# Minibinder variants against a Pseudoxanthomonas DUF2249 protein

The target is a DUF2249 domain-containing protein from Pseudoxanthomonas.

Target sequence: MAHLLDLRHLPPPEPMQRILDALEVLPVRAVLVALTPFRPVPLLPMLEAQGWAWRLRDLPEGGCRIAIWRRPRSRAGSIAAPAAGAATARA

Starting binder sequence: MTKEEEIKELKGAIAYFKLSLKVLEVAIPAKRKRLKELKAKGKKASEDDLEEIEELKEVIEEYENDYEDFKKTLKKLQKRLKKVEGQ

In silico complex, binder last:
């Protein structure tokens, strides 16, 4: 199940805060998809530290699409996103 | 868009890209250090360690690409700001 946030009109740091708020309530098997005005670079180390997987894609019209989901816990320290966006990659 | 509105947007974007570069300047060396530590295990590395090594290599490459791209974008934004401020 995917949850989409379009944050492209928001000035920094609003997109990051909205993503973090949404992740607090994200169901365990769900994927959060967000559209951001820029690649959300400051967010990425935080996601990794908190055990989130992510995948980025630049958008043709500008901005970035990020998909975020919970990592399997058995892979301590895992930071690379699996190629899992096919079913939920549509923006 | 007024000149003043464009200046405000450029300054905001410039601040964001500067922050992003500072974050990467900390994150990239930290990940390279972790990678070195895992590689030092040699034959003692667990399956999870080996998987983390490959993931670190991928993220480091992505972060380094972002660092170079963001440096270029920051320069372009700074030049644009000077041009707009001089109009």
């Amino acid at each position: 199940m995917a949850h989409l946030l379009d944050l492209r009109h928001l000035p920094p740091p609003e997109p990051m805060q909205r993503i973090l708020d949404a992740l607090e309530v994200l169901p365990v098997r769900a994927v959060l998809v967000a559209l951001t005005p820029f690649r959300p670079v400051p967010l990425l180390p935080m996601l990794e530290a908190q055990g989130w997987a992510w995948r980025l894609r630049d958008l043709p019209e500008g901005g970035c699409r990020i998909a975020i989901w919970r990592r399997p816990r058995s892979r301590a320290g895992s930071i690379a996103a699996p190629a899992a966006g096919a079913a939920t990659a549509r923006a | 868009m007024t000149k003043e509105e464009e200046i405000k947007e450029l300054k905001g974007a410039i601040a964001y890209f500067k922050l992003s570069l500072k974050v990467l300047e900390v994150a990239i060396p930290a990940k390279r250090k972790r990678l070195k530590e895992l590689k030092a295990k040699g034959k003692k590395a667990s399956e999870d360690d080996l998987e983390e090594i490959e993931e670190l290599k991928e993220v480091i490459e992505e972060y380094e690409n972002d660092y170079e791209d963001f440096k270029k974008t920051l320069k372009k934004l700074q030049k644009r700001l000077k041009k707009v401020e001089g109009q």

All structures and all effects on binding described here are computed predictions, not measurements.

## Variant 1: V23T

V23T leaves predicted binding about where it is. In the binder's first helix, V23 rests against target P42 and P45. Threonine has nearly the same branched shape, with a hydroxyl in place of one methyl, and it keeps both contacts while also reaching target V41. The added contact brings no clear benefit, and the starting design remains the reference.

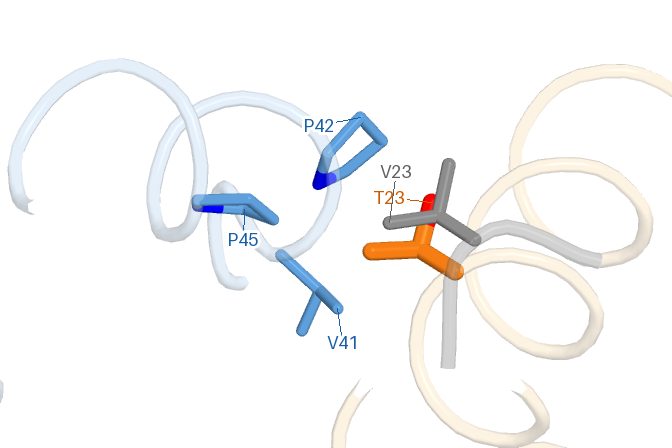
V23T beside target V41, P42 and P45, with the old side chain in gray, the new one in orange and target residues in blue. The close-ups each come from a single predicted structure, whose polar contacts are dashed; the text follows the consensus of the predictions, so the two can differ.

## Variant 2: L19E

The binder is altered by L19E, and its modelled grip on the target stays much as it was. L19, in the first helix, lies against target P42, whereas glutamate only grazes that ring. Since a charge and a thinner contact cost so little, this leucine probably contributes little. The change is not kept.

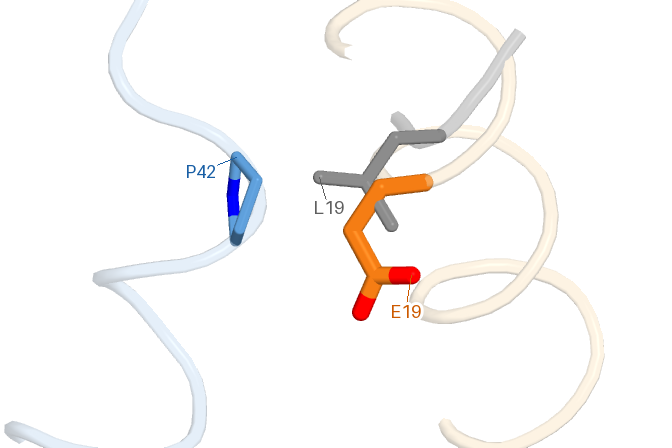
L19E beside target P42.

## Variant 3: Y16F, V23T and E52A

The variant combining Y16F, V23T and E52A shows a predicted gain in affinity. Binder Y16 sits among target P12, F38 and P42 and hydrogen-bonds to the backbone of target R39. Phenylalanine gives up that bond but keeps the nonpolar contacts. T23 again adds target V41, while position 52, in the second helix, has no lasting contact before or after.

V23T is neutral alone, so Y16F is a plausible source of the gain, perhaps because a plain ring suits these nonpolar neighbors, but no variant isolates it. All three changes enter the reference.

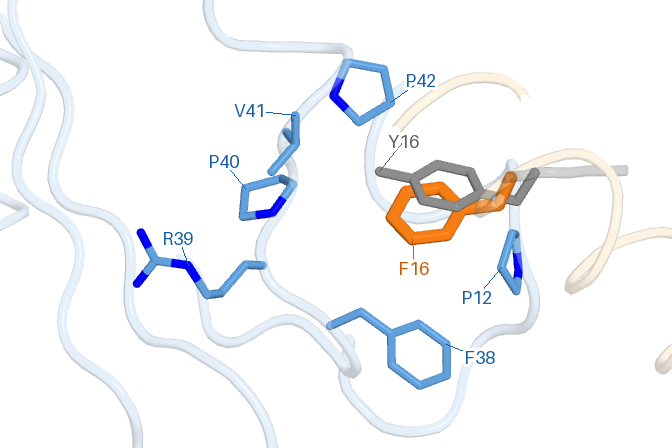
Y16F among target P12, F38, R39 and P42.

## Variant 4: F17I, A52D and E55F

Modelling suggests that, upon F17I, A52D and E55F, the binder loses much of its affinity. In the reference, binder F17 meets target F38, binder E55 lies against target P82, and binder A52 has no regular partner. The variant cannot be placed reliably on the target, so there are no new contacts to read. Losing the aromatic pairing with F38 may matter, though the other changes could share the blame. The reference stands.

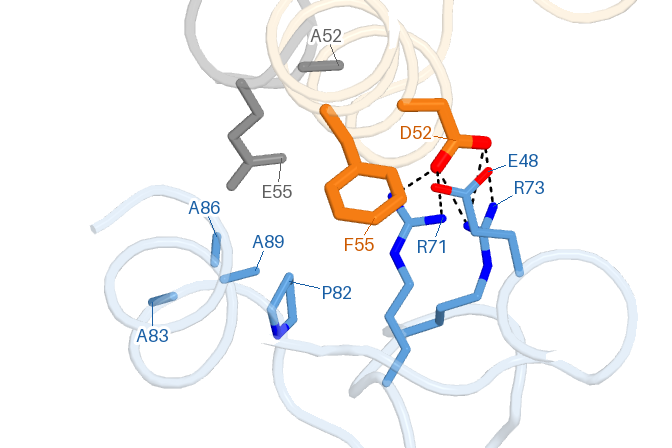
E55F and A52D, with target residues including E48, R71, R73 and P82.

## Variant 5: F70Y

With F70Y, the predicted association with the target deteriorates. F70, in the binder's second helix, leans on target V41. Tyrosine keeps that contact and adds a hydrogen bond to the backbone of target R39, so the contacts alone do not explain the loss. Possibly the bond fails to repay the cost of stripping water from the hydroxyl. F70 is retained.

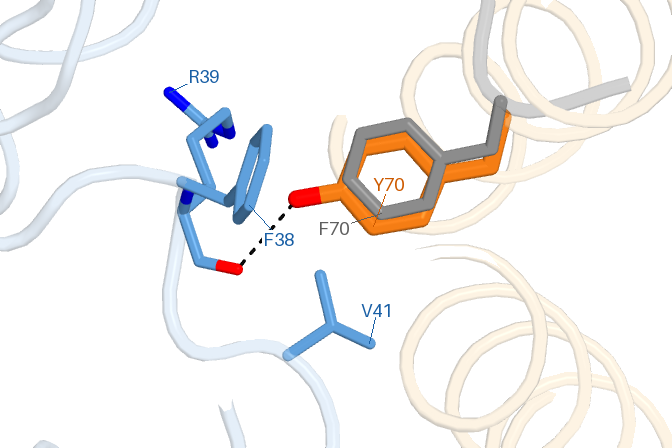
F70Y beside target F38, R39 and V41.

## Variant 6: F16Y, F17T and F70L

On this prediction, F16Y, F17T and F70L together make binding weaker. Y16 still meets target P12, F38 and P42, but T17 lets go of F38 and L70 only brushes target V41. The binder repositions: its S20 leaves target P42, and its E62 trades a salt bridge with target R39 for contact with target W54. Binder Y63 also reaches W54 and hydrogen-bonds to target E48.

These additions apparently cannot offset the losses, though the cost cannot be assigned to any one change. None is kept.

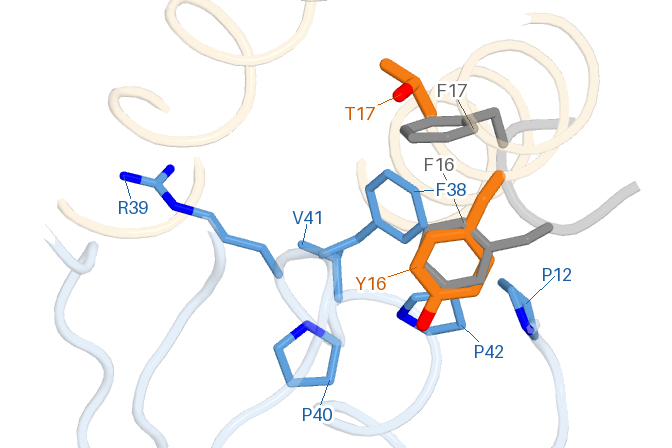
F16Y and F17T near target P12, F38, R39 and P42.

## Variant 7: F16I, E58F and E62Y

What F16I, E58F and E62Y do to predicted binding is weaken it greatly. They remove the ring that sits among target P12, F38 and P42, along with the charge at binder position 62 that pairs with target R39. Binder E58 has no stable contact to lose. No trustworthy arrangement of the complex emerges, so the missing ring is only a suspected cause. The reference is unchanged.

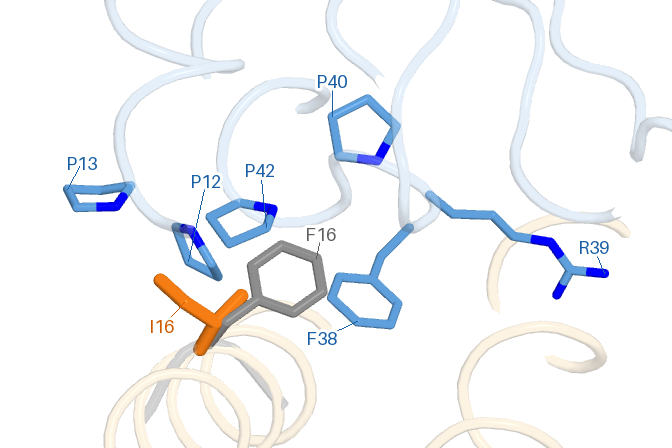
F16I with target P12, P13, F38 and P42.

## Variant 8: E58D

The binder is altered by E58D, and its computed hold on the target is about the same. This shortens a side chain in the second helix while preserving its negative charge. Neither residue engages the target consistently, which fits the neutral result. E58 stays.

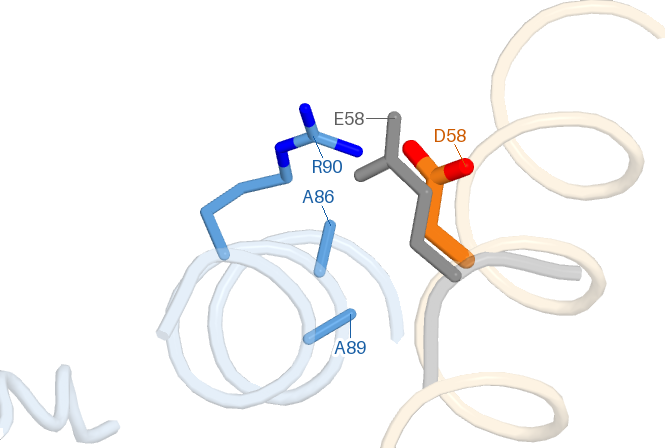
E58D with target A86, A89 and R90.

## Variant 9: D48E

Variant D48E comes out near parity in predicted affinity. Binder D48, in the second helix, skims target R75. The longer glutamate skims target A76 and G77 instead, and the binder settles differently. Exchanging one marginal contact for another seems to count for little, and the change is dropped.

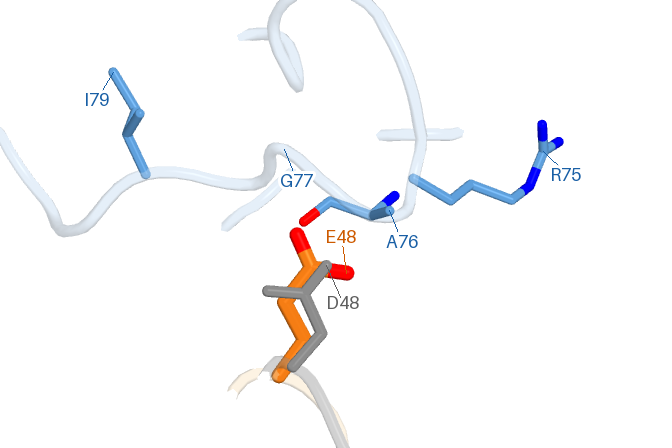
Binder change D48E near target R75, A76, G77 and I79.

## Variant 10: A13N

Modelling suggests that, upon A13N, the binder gains affinity. A13 makes no sustained contact, but asparagine reaches target F38, and the binder adjusts its placement. Position 13 lies about one helical turn from binder F16 and F17, which already touch that loop residue. The longer side chain probably helps them enclose its ring. A13N joins the reference.

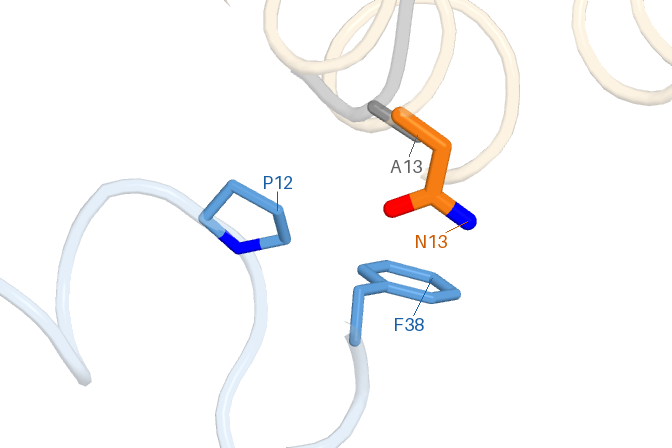
A13N beside target P12 and F38.

## Variant 11: F16H, V59A and E62I

With F16H, V59A and E62I, the modelled association worsens. H16 keeps the contacts with target P12, F38 and P42 and hydrogen-bonds to the backbone of target R39. A59 loses a faint touch on target G85, while I62 meets target A83 in place of the salt bridge to R39, and the binder moves.

A more polar ring at 16 or a poorly fitting branched residue at 62 could be responsible, but the effects are not separated. The reference stays.

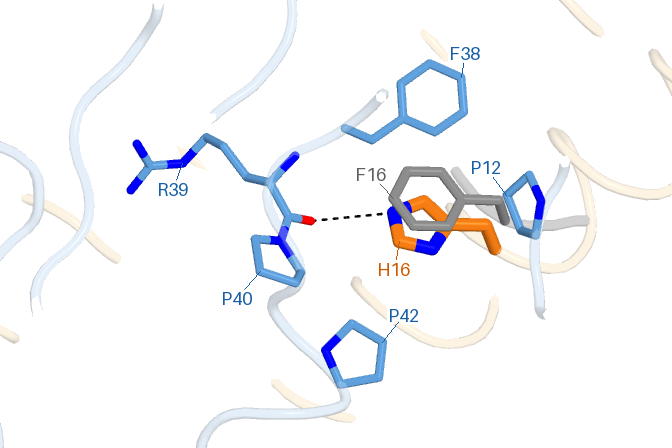
F16H among target P12, F38, R39 and P42.

## Variant 12: F17W

On this prediction, F17W makes binding far weaker. Tryptophan contacts target F38 as phenylalanine does, but the binder sits differently. The likely reading is that the larger ring fits only by displacing the binder from a better position. Aromatic character alone appears insufficient here, and F17 is retained.

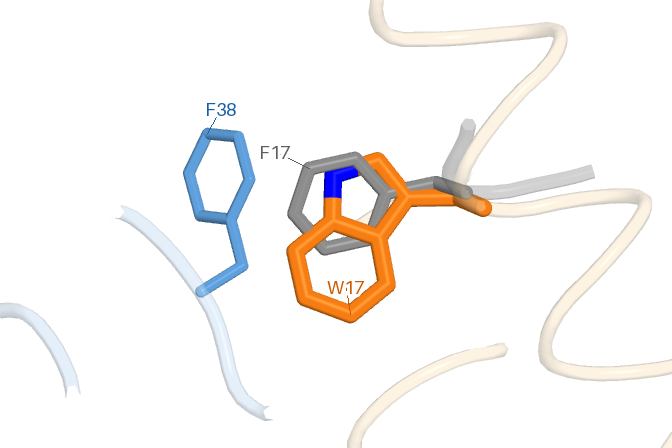
F17W beside target F38.

## Variant 13: N13H

N13H leaves computed binding essentially as it is. Histidine keeps the contact with target F38 and extends to target P12. Elsewhere, binder E62 picks up target A87 and binder D66 forms a salt bridge with target R90. These extras bring no clear advantage, which suggests that reaching F38 is what matters at position 13. The reference keeps N13.

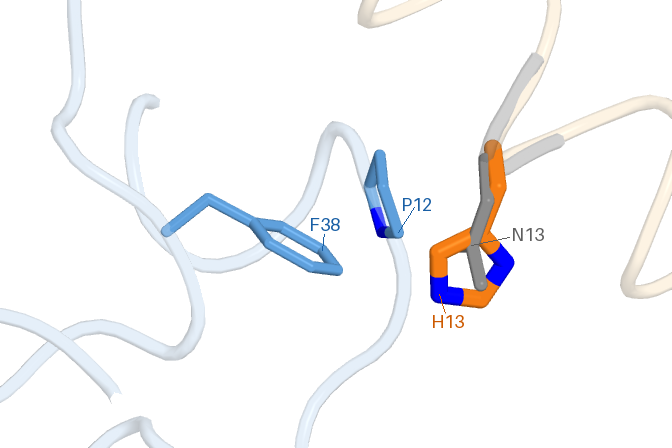
N13H beside target P12 and F38.

## Variant 14: F17L, D48A and D49A

The binder is altered by F17L, D48A and D49A, and its predicted grip loosens. L17 still touches target F38, A48 loses the contact that D48 makes with target A76, and position 49 stays unengaged. The binder's placement changes, bringing its D66 against target V41.

Leucine may be a poorer partner for F38 than a flat phenyl ring, although removing two negative charges could also contribute. None of the changes goes forward.

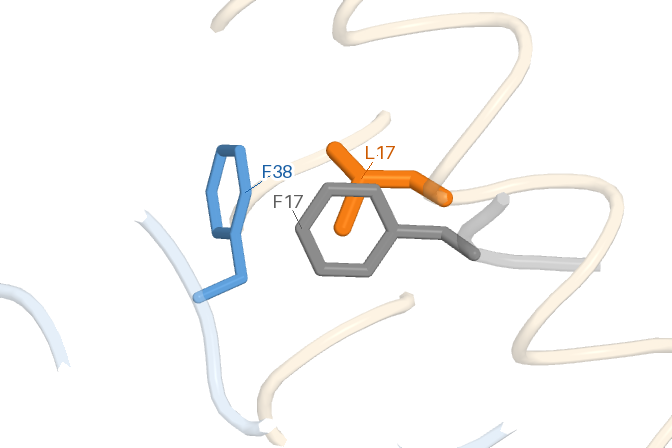
F17L beside target F38.

## Variant 15: I28L

Variant I28L gives roughly the same predicted affinity as the reference. Neither isomer holds a contact with the target from this position in the first helix. The binder changes its seating, with no evident consequence, and I28 stays.

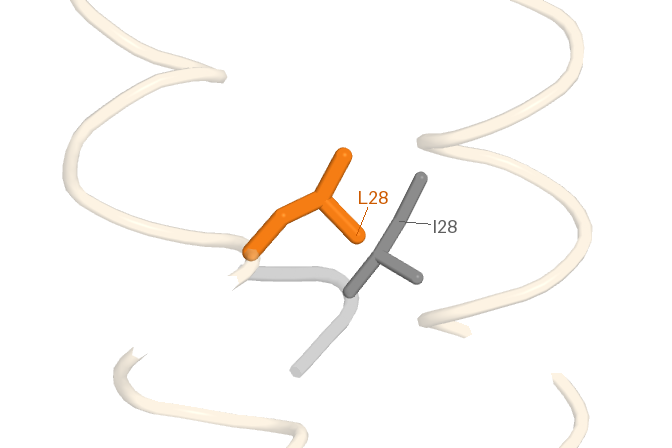
I28L, with no target residue close enough to be drawn.

## Variant 16: S20T

Modelling suggests that, upon S20T, the binder suffers a large loss of affinity. Serine and threonine both lie against target V41 and P42, but in the variant binder T23 no longer reaches V41. Threonine adds only a methyl group, so the size of the penalty points to a very close fit between the first helix and this helical part of the target. S20 is retained.

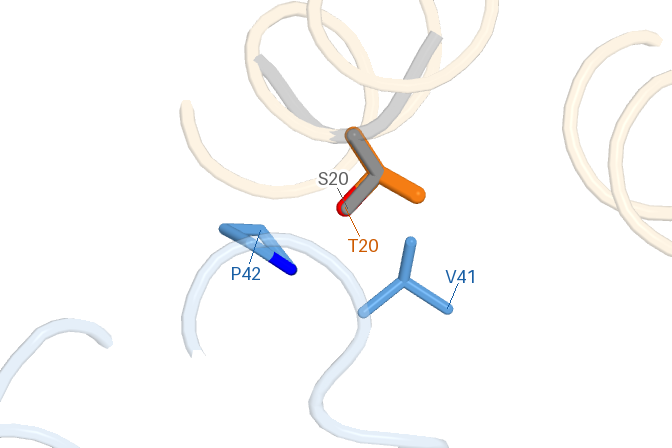
S20T against target V41 and P42.

## Variant 17: E62M

With E62M, the predicted association improves. Binder E62 forms a salt bridge with target R39. Methionine gives this up and instead lies against R39 and the target's strand residue W54, as the binder repositions.

A flexible, unbranched, nonpolar chain plausibly suits the arginine's hydrocarbon stem and the tryptophan ring, while binder D66 supplies a charged partner for R39. Isoleucine and tyrosine at 62 appear only alongside other changes, so they offer no clean comparison. E62M enters the reference.

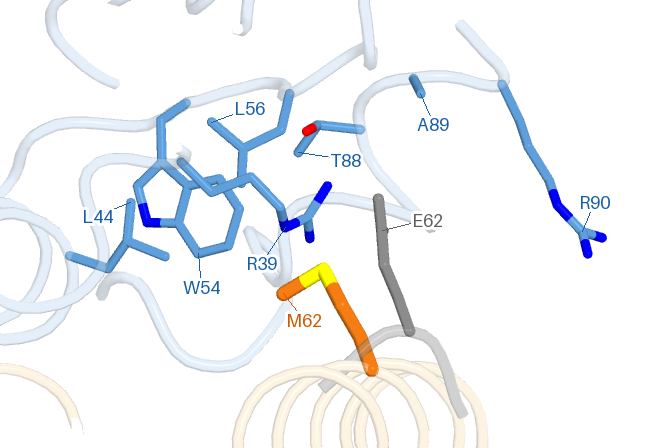
E62M with target residues including R39, L44, W54 and L56.

## Variant 18: G12D, F16A and F17K

On this prediction, G12D, F16A and F17K make binding much weaker. Binder G12 lightly touches target P12, F16 meets target P12, F38 and P42, and F17 meets F38. None of their replacements holds a contact. The binder moves, its N13 leaving F38 and its S20 leaving P42.

A new salt bridge from binder E55 to target R71 and a contact from binder Y63 to target W54 do not compensate. Dismantling the cluster around F38 is the probable cause, and the changes are discarded.

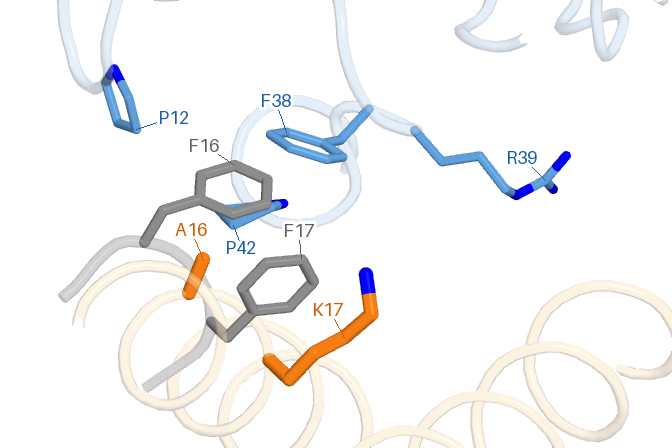
F16A and F17K with target P12, F38, R39 and P42.

## The resulting design and what the target wants

The best design is variant 17, which carries A13N, Y16F, V23T, E52A and E62M. It is predicted to bind far better than the start, and its interface is modelled with confidence.

Final binder sequence: MTKEEEIKELKGNIAFFKLSLKTLEVAIPAKRKRLKELKAKGKKASEDDLEAIEELKEVIEMYENDYEDFKKTLKKLQKRLKKVEGQ

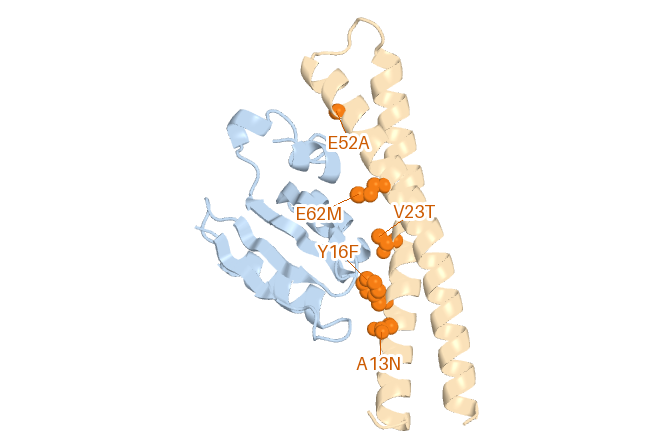
The final complex, with the target in pale blue, the binder in pale orange and the side chains that differ from the start as orange spheres.

The predictions favor a first helix that fits closely around target P12, F38, V41 and P42. Phenylalanine is preferred at binder positions 16 and 17, although the evidence at 16 comes only from combined changes. Position 13 benefits from a side chain long enough to reach F38, such as asparagine or histidine, and position 20 does better with a small serine than with threonine. Positions 19 and 23 are more forgiving, accepting glutamate and threonine respectively.

On the second helix, they favor methionine at 62 against target R39 and W54, and phenylalanine at 70 against target V41. The final model also has salt bridges from binder D66 to target R39 and from binder K31 to target E48, with binder L24 on target V41 and binder Y63 on target L44, though no variant tests these four positions.

The predictions argue against extra bulk at binder positions 17 and 20, against a hydroxyl on the ring at 70, and against stripping away the aromatic partners of target F38. Hydrogen bonds to the backbone of target R39 show no benefit, and conservative changes at binder positions 28, 48 and 58 make little difference.